Fitting a nanobody to a lupin cupin domain

The surface to be covered is mostly beta strand, with lysines and threonines running beside a patch of aromatic and aliphatic side chains. It belongs to an (S)-ureidoglycine aminohydrolase cupin domain-containing protein from Lupinus, and the binder is a 126-residue nanobody.

Target sequence: MTISEINGVMIETQPPQSKLEMVGIKNWGVWESAPVKFTKTFTQAQVTAYIVEGKFNFTVEGNAETIELGVGDMANFPIDSIVTFDIIQPLKIRYLVEN

Starting nanobody: DVQLVESGGGLVQAGGSLRVSCAASGRTSSIYGMGWFRQAPGKEREFVAAIDLVNGDPYYADSVKGRFTISRDSAKNTVYLQMNSLKPEDTAVYYCAAGGSRYFFGGVPESEYDYWGQGTQVTVSS

Folding the sequences together gives this model.
Amino acid sequence: MTISEINGVMIETQPPQSKLEMVGIKNWGVWESAPVKFTKTFTQAQVTAYIVEGKFNFTVEGNAETIELGVGDMANFPIDSIVTFDIIQPLKIRYLVEN
Amino acid sequence: DVQLVESGGGLVQAGGSLRVSCAASGRTSSIYGMGWFRQAPGKEREFVAAIDLVNGDPYYADSVKGRFTISRDSAKNTVYLQMNSLKPEDTAVYYCAAGGSRYFFGGVPESEYDYWGQGTQVTVSS
């Protein structure tokens, strides 16, 4: 279990099951995608994603570091972040949108 | 029950700019996103850009990031794609699509779109 931060994006690798239950992961939305590379700007809401299947890389604008997340990892993308996602395996996530 | 009409395609020299638009009509209250895909001859249709109609978040394919800008009319029934610094490889039929999801990464996979326009040709000459 590791918590880190890159340009405001909070990363938690392998959060314990007790945390997943506490945040109510089963009530989060579900999103799936085949491999694709795209850039999203988060303008009005932060998004927390938990990876159920697959993996992706991301890079936050203003930082050259590429971060890989896989099954069991969690990340929070804050308002005003500009993030390039590179989905490298068919992806399924649980996600929560907070204003 | 949603109709999409693209306009603004045409011929432009490399390095030039072009703006295409897509007007939605019908049961537009059921759409949460609109976007653009393109298909060059002999190639698969690919994602270009999309916008979330609820929160305004834009999404861009890596190949167009920094050159193309998606925006919307305040009435939310029309989206625009401003294409700057055009290259010959941007030559394609550009399709407007609507539907999508308010969920994370919404608007990128084709499966998120229920309605499609007929397409508008963009040709970039060298």

All structures and binding changes here are computed, not measured. Numbering is sequential along each chain, with no antibody scheme. Every mutation is made in the best nanobody so far, called the incumbent.

The binder's Asp57, in CDR2, forms a salt bridge with target Lys40, rests against Phe42 and hydrogen-bonds to the backbone and side chain of Thr43. Would ordering p.Asp57Pro give a better predicted binder?

Prediction: No, a worse one, with no reliable placement on the target. Proline has neither the charge nor the side-chain oxygens that these polar contacts need, which probably explains the loss.

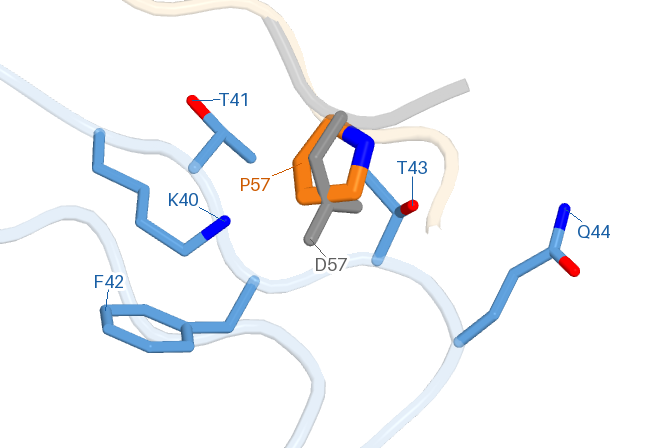
The p.Asp57Pro design overlaid on the incumbent's pose, with the old side chain gray, the new one orange and target Lys40 through Gln44 blue. Dashes in these pictures mark polar contacts in a single prediction; the text counts only contacts that most of the models share.

In CDR3, the binder's Phe104 lies against target Val47, Ala49, Phe77, Ile93 and Tyr95, while its Pro109 touches target Trp31. Is p.Phe104Leu with p.Pro109Gly positive, negative or null for predicted affinity?

Prediction: Negative, most likely, and the pose is uncertain. A smaller hydrophobic side chain or a floppier loop could be responsible, but the pair does not tell us which.

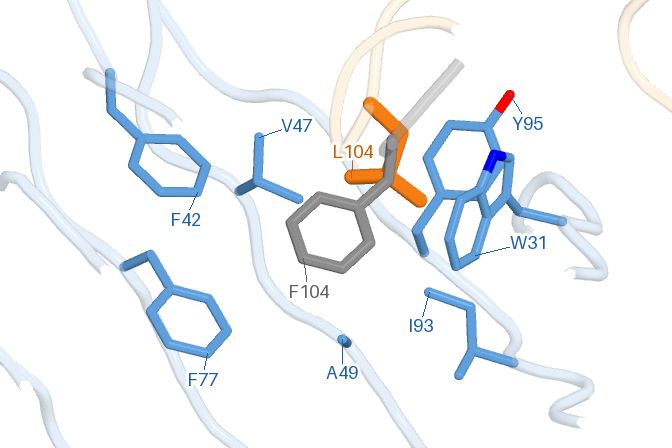
The p.Phe104Leu mutation near target Trp31, Val47, Phe77, Ile93 and Tyr95.

Also in CDR3, the binder's Val108 nestles against target Val36 and Phe38. Does p.Val108Ser leave modelled binding better or worse than the incumbent's?

Prediction: Worse. No dependable pose emerges, but a small polar serine is plausibly a poor match for these greasy neighbours.

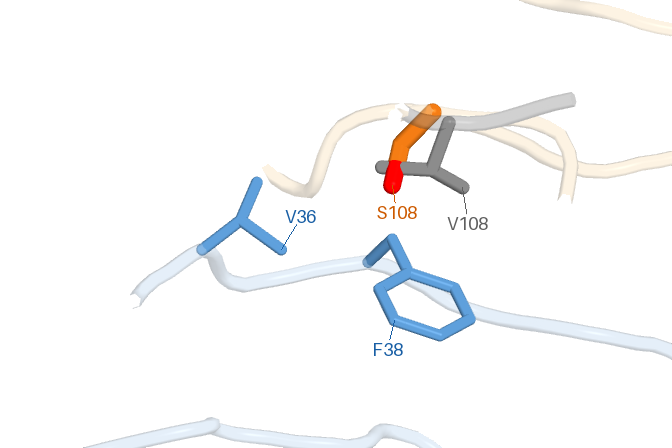
The p.Val108Ser design overlaid on the incumbent's pose beside target Val36 and Phe38.

Methionine puts a longer hydrophobic chain where the same valine meets target Val36 and Phe38. With p.Val108Met, is predicted binding tightened or loosened?

Prediction: Loosened, by the look of it, again without a trustworthy pose. Since serine and methionine both lose, valine's compact shape may matter along with its hydrophobicity. The starting design remains the incumbent.

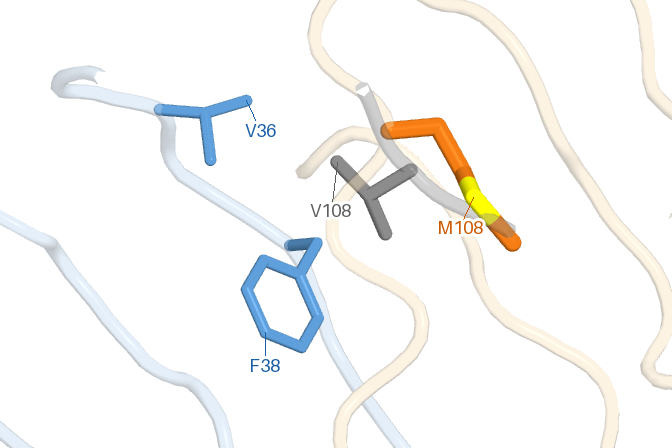
The p.Val108Met mutation beside target Val36 and Phe38.

The binder's Asn55, in CDR2, leans on target Gln44 and hydrogen-bonds to it through the backbone. Does p.Asn55Leu reduce predicted affinity?

Prediction: No, affinity seems to increase, and this design becomes the incumbent. Leu55 keeps the backbone bond to target Gln44, adds one to Thr43 and settles against Ala45. A nonpolar side chain probably suits the alanine's methyl group and helps seat the loop.

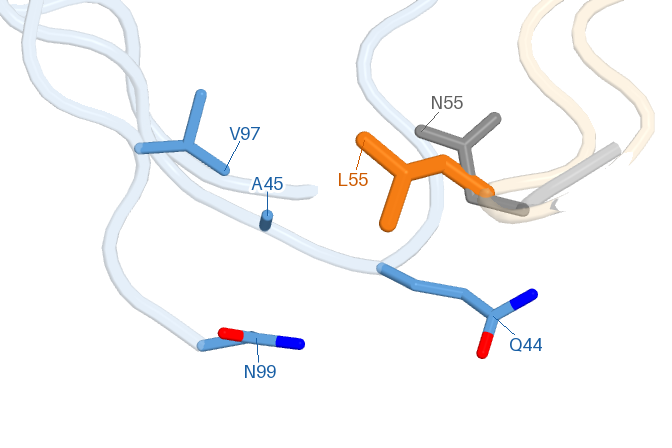
The p.Asn55Leu mutation with target Gln44, Ala45, Val97 and Asn99.

The binder's Tyr59, in CDR2, contacts target Phe38 and Lys40 and hydrogen-bonds to the lysine. Its Phe105, in CDR3, sits among target Trp31, Phe85 and Ile93. Would ordering p.Tyr59Asn with p.Phe105Arg give a better predicted binder?

Prediction: No, a far worse one that cannot be placed with confidence. Putting a charge in a hydrophobic patch is likely costly, though losing the tyrosine's nonpolar bulk may also contribute.

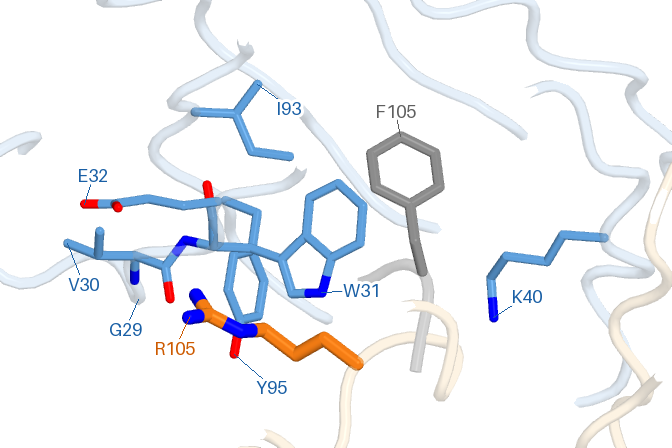
The p.Phe105Arg mutation overlaid on the incumbent's pose near target Trp31, Lys40, Ile93 and Tyr95.

The binder's Gly56, in CDR2, only grazes target Thr43 and Gln44, while its Phe105 still meets target Trp31, Phe85 and Ile93. How would you rate p.Gly56Phe with p.Phe105His for predicted affinity: positive, negative or null?

Prediction: Strongly negative, most likely, with no settled pose. Histidine is more polar than phenylalanine, and a ring at position 56 could crowd CDR2. Both designs that replace Phe105 fare badly, which suggests it matters, although neither isolates it.

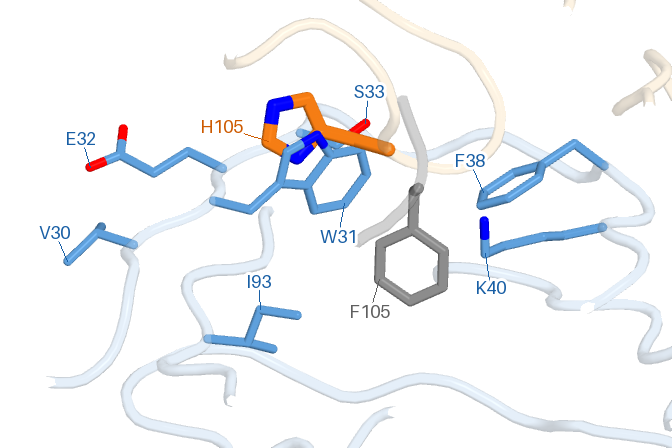
The p.Phe105His mutation overlaid on the incumbent's pose near target Trp31, Phe38, Lys40 and Ile93.

The binder's Pro109, in CDR3, now rests on target Trp31 and Ser33. Does p.Pro109Glu leave modelled binding better or worse?

Prediction: Better, and the mutation is carried forward. Glu109 touches target Ser33 and hydrogen-bonds to it and to the backbone of Ala34. Nearby, binder Val108 shifts from target Val36 to Trp31, and binder Glu112 gains a hydrogen bond to that tryptophan. Glutamate probably satisfies polar groups at the rim of the patch that proline cannot.

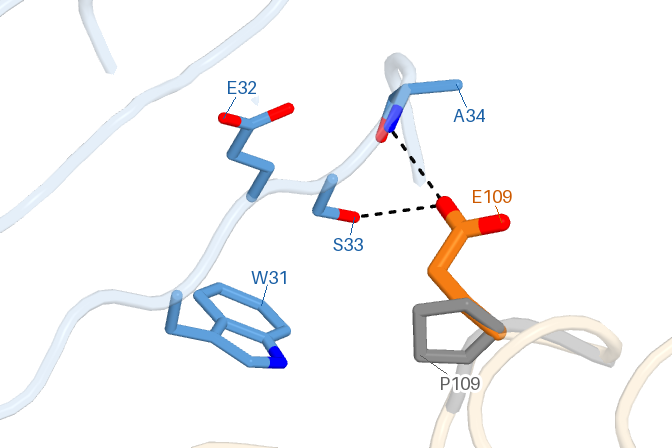
The p.Pro109Glu mutation with target Trp31, Glu32, Ser33 and Ala34.

The binder's Gly106, in CDR3, makes only glancing contact with target Trp31. With p.Gly106Tyr, is predicted binding tightened or loosened?

Prediction: Loosened, by the look of it, so glycine stays. The tyrosine hardly engages Trp31 either, although binder Phe104 picks up contacts with target Lys40, Val47 and Ile93. These contacts do not explain the loss; perhaps the loop needs glycine's backbone freedom.

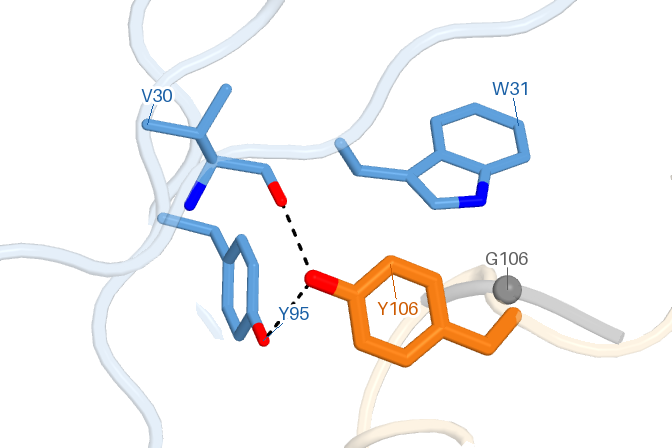
The p.Gly106Tyr mutation with target Val30, Trp31 and Tyr95.

The binder's Pro58, in CDR2, lies against target Thr41, and their backbones share a hydrogen bond. Does p.Pro58Thr reduce predicted affinity?

Prediction: No, affinity seems to increase greatly, giving a new incumbent. Thr58 keeps the backbone pairing and bonds further to target Thr41 through both its backbone and its hydroxyl. Proline lacks an amide hydrogen, so restoring one beside the target strand is a likely source of the gain.

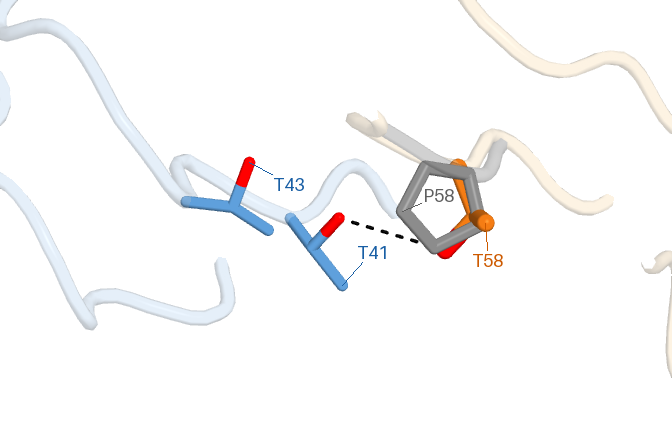
The p.Pro58Thr mutation with target Thr41 and Thr43.

The binder's Asp57 holds its salt bridge to target Lys40 and contacts Thr41 through Thr43. The binder's Tyr59 hydrogen-bonds to the same lysine and touches target Phe38. Would ordering p.Asp57Thr with p.Tyr59Glu give a better predicted binder?

Prediction: No, a far worse one, lacking a reliable pose. An acid at position 59 apparently cannot make up for losing both the aspartate and the aromatic ring. The blame cannot be divided between the mutations.

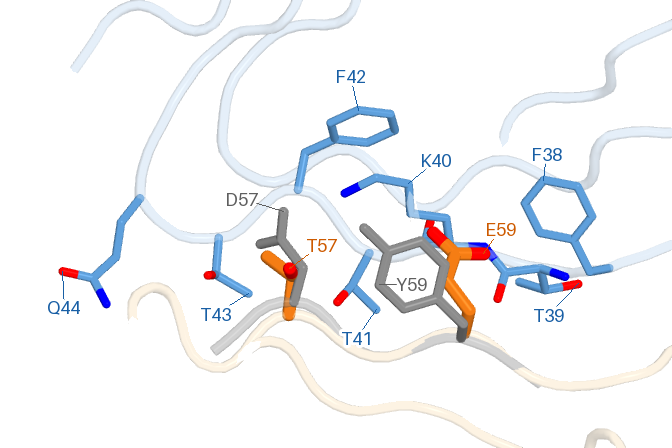
The p.Asp57Thr and p.Tyr59Glu design overlaid on the incumbent's pose along target Phe38 through Gln44.

The binder's Leu55 touches target Ala45, and its backbone bonds to target Thr43 and Gln44. Is p.Leu55Ile positive, negative or null for predicted affinity?

Prediction: Negative, most likely, so leucine stays. Ile55 retains only the bond to Thr43. Unlike leucine and asparagine, isoleucine branches right next to the backbone, which may nudge the loop away from target Gln44 and Ala45.

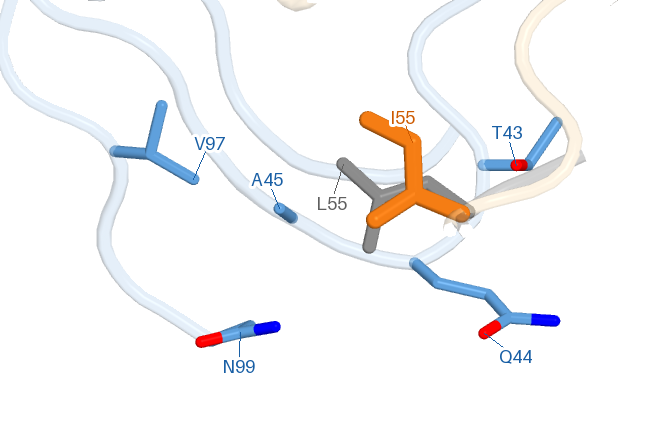
The p.Leu55Ile mutation with target Thr43, Gln44 and Ala45.

The binder's Thr58 hydrogen-bonds to target Thr41, and its Tyr59 lies across target Phe38 and Lys40, bonding to the latter. Does p.Thr58Val with p.Tyr59Ile leave modelled binding better or worse?

Prediction: Better, and both mutations join the incumbent. The hydroxyl bonds disappear, but Val58 keeps its backbone bonds and presses against target Thr41, while Ile59 still covers target Phe38 and Lys40. That lysine now hydrogen-bonds to binder Tyr103 and the backbone of binder Phe105, and Tyr103 also reaches target Tyr95. A smaller residue at 59 may let CDR3 close in, though neither mutation is tested alone.

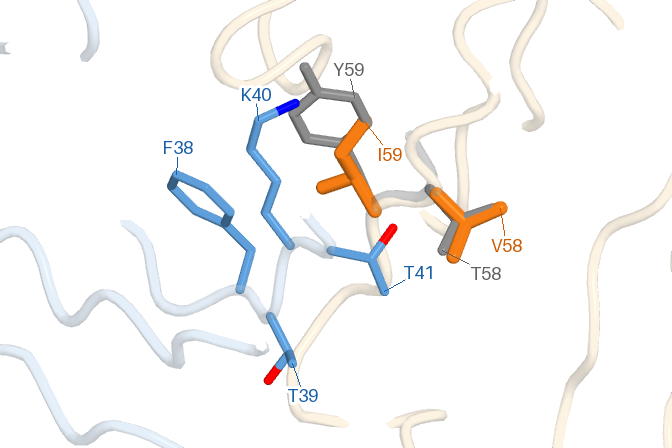
The p.Thr58Val and p.Tyr59Ile mutations along target Phe38 through Thr41.

The binder's Gly56 just brushes target Thr41, Thr43 and Gln44. With p.Gly56Ser, is predicted binding tightened or loosened?

Prediction: Seemingly neither, and the incumbent stands. Ser56 bonds to target Thr43 through its backbone and to Gln44 through its hydroxyl, but binder Tyr103 loses its bond to target Lys40. The gains and the loss may cancel.

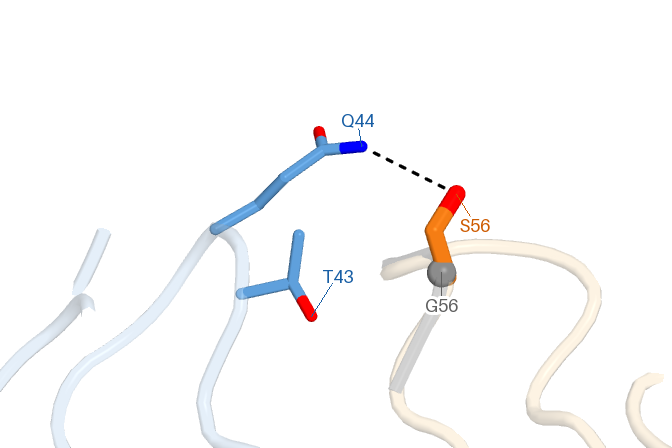
The p.Gly56Ser mutation with target Thr43 and Gln44.

The binder's Val58 meets target Thr41 with both backbone and side chain, while its Phe104 by now only skims target Lys40. Does p.Val58Gly with p.Phe104Leu reduce predicted affinity?

Prediction: No, affinity seems steady, and neither mutation is kept. Gly58 preserves the backbone bonds but gives up the side-chain contact, and binder Leu55 leaves target Ala45. Meanwhile target Lys40 gains a backbone bond from binder Leu104 and a contact with binder Tyr103. This fits the idea that the backbone matters most at position 58, although the mutations could offset each other.

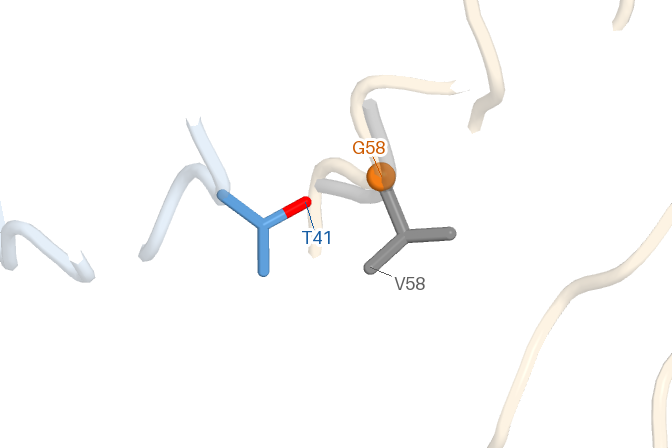
The p.Val58Gly mutation beside target Thr41.

The binder's Ile59 rests on target Phe38 and Lys40. Would ordering p.Ile59Val give a better predicted binder?

Prediction: No, an equivalent one, so isoleucine stays. Val59 touches the same target residues, suggesting that isoleucine's extra carbon adds little.

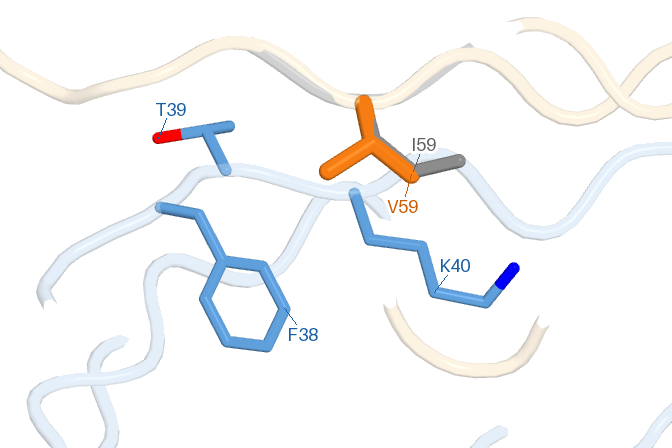
The p.Ile59Val mutation with target Phe38, Thr39 and Lys40.

The best design overall carries p.Asn55Leu, p.Pro58Val, p.Tyr59Ile and p.Pro109Glu. It is predicted to bind far better than the starting nanobody, with a confidently modelled interface.

Final nanobody: DVQLVESGGGLVQAGGSLRVSCAASGRTSSIYGMGWFRQAPGKEREFVAAIDLVLGDVIYADSVKGRFTISRDSAKNTVYLQMNSLKPEDTAVYYCAAGGSRYFFGGVEESEYDYWGQGTQVTVSS

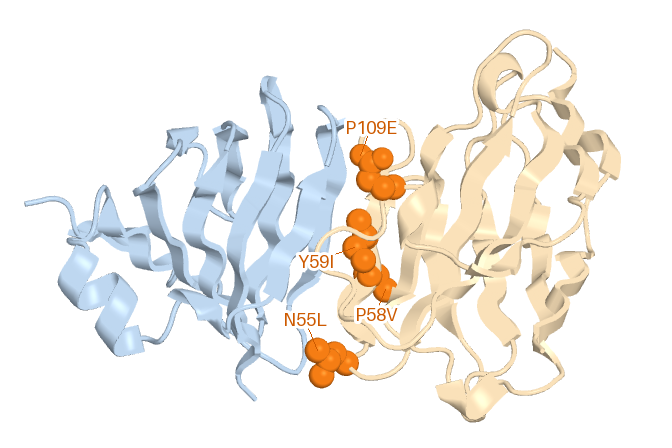
The final complex, with the target pale blue, the binder pale orange and the side chains that differ from the start as orange spheres.

The predictions favor a binder that lays CDR2 along the target from Phe38 to Ala45. That means leucine at binder position 55, aspartate at 57 facing target Lys40, a free backbone amide at 58 beside target Thr41, and isoleucine or valine at 59. The binder's framework residues Tyr60, Asp62 and Lys65 extend the contact to target Lys37, Thr39 and Thr84, though no mutation tests them.

In CDR3, the predictions favor phenylalanine at 105 and a compact valine at 108 around target Trp31, glycine at 106, and glutamate at 109 for target Ser33 and Ala34. Binder Tyr103 and Glu112, also untested, add hydrogen bonds to target Lys40 and Trp31 respectively. The predictions discourage isoleucine at 55, proline at 57 or 58, tyrosine at 106, and serine or methionine at 108. On the weaker evidence of paired mutations, they also discourage polar replacements at 105, asparagine or glutamate at 59, and a bulky ring at 56.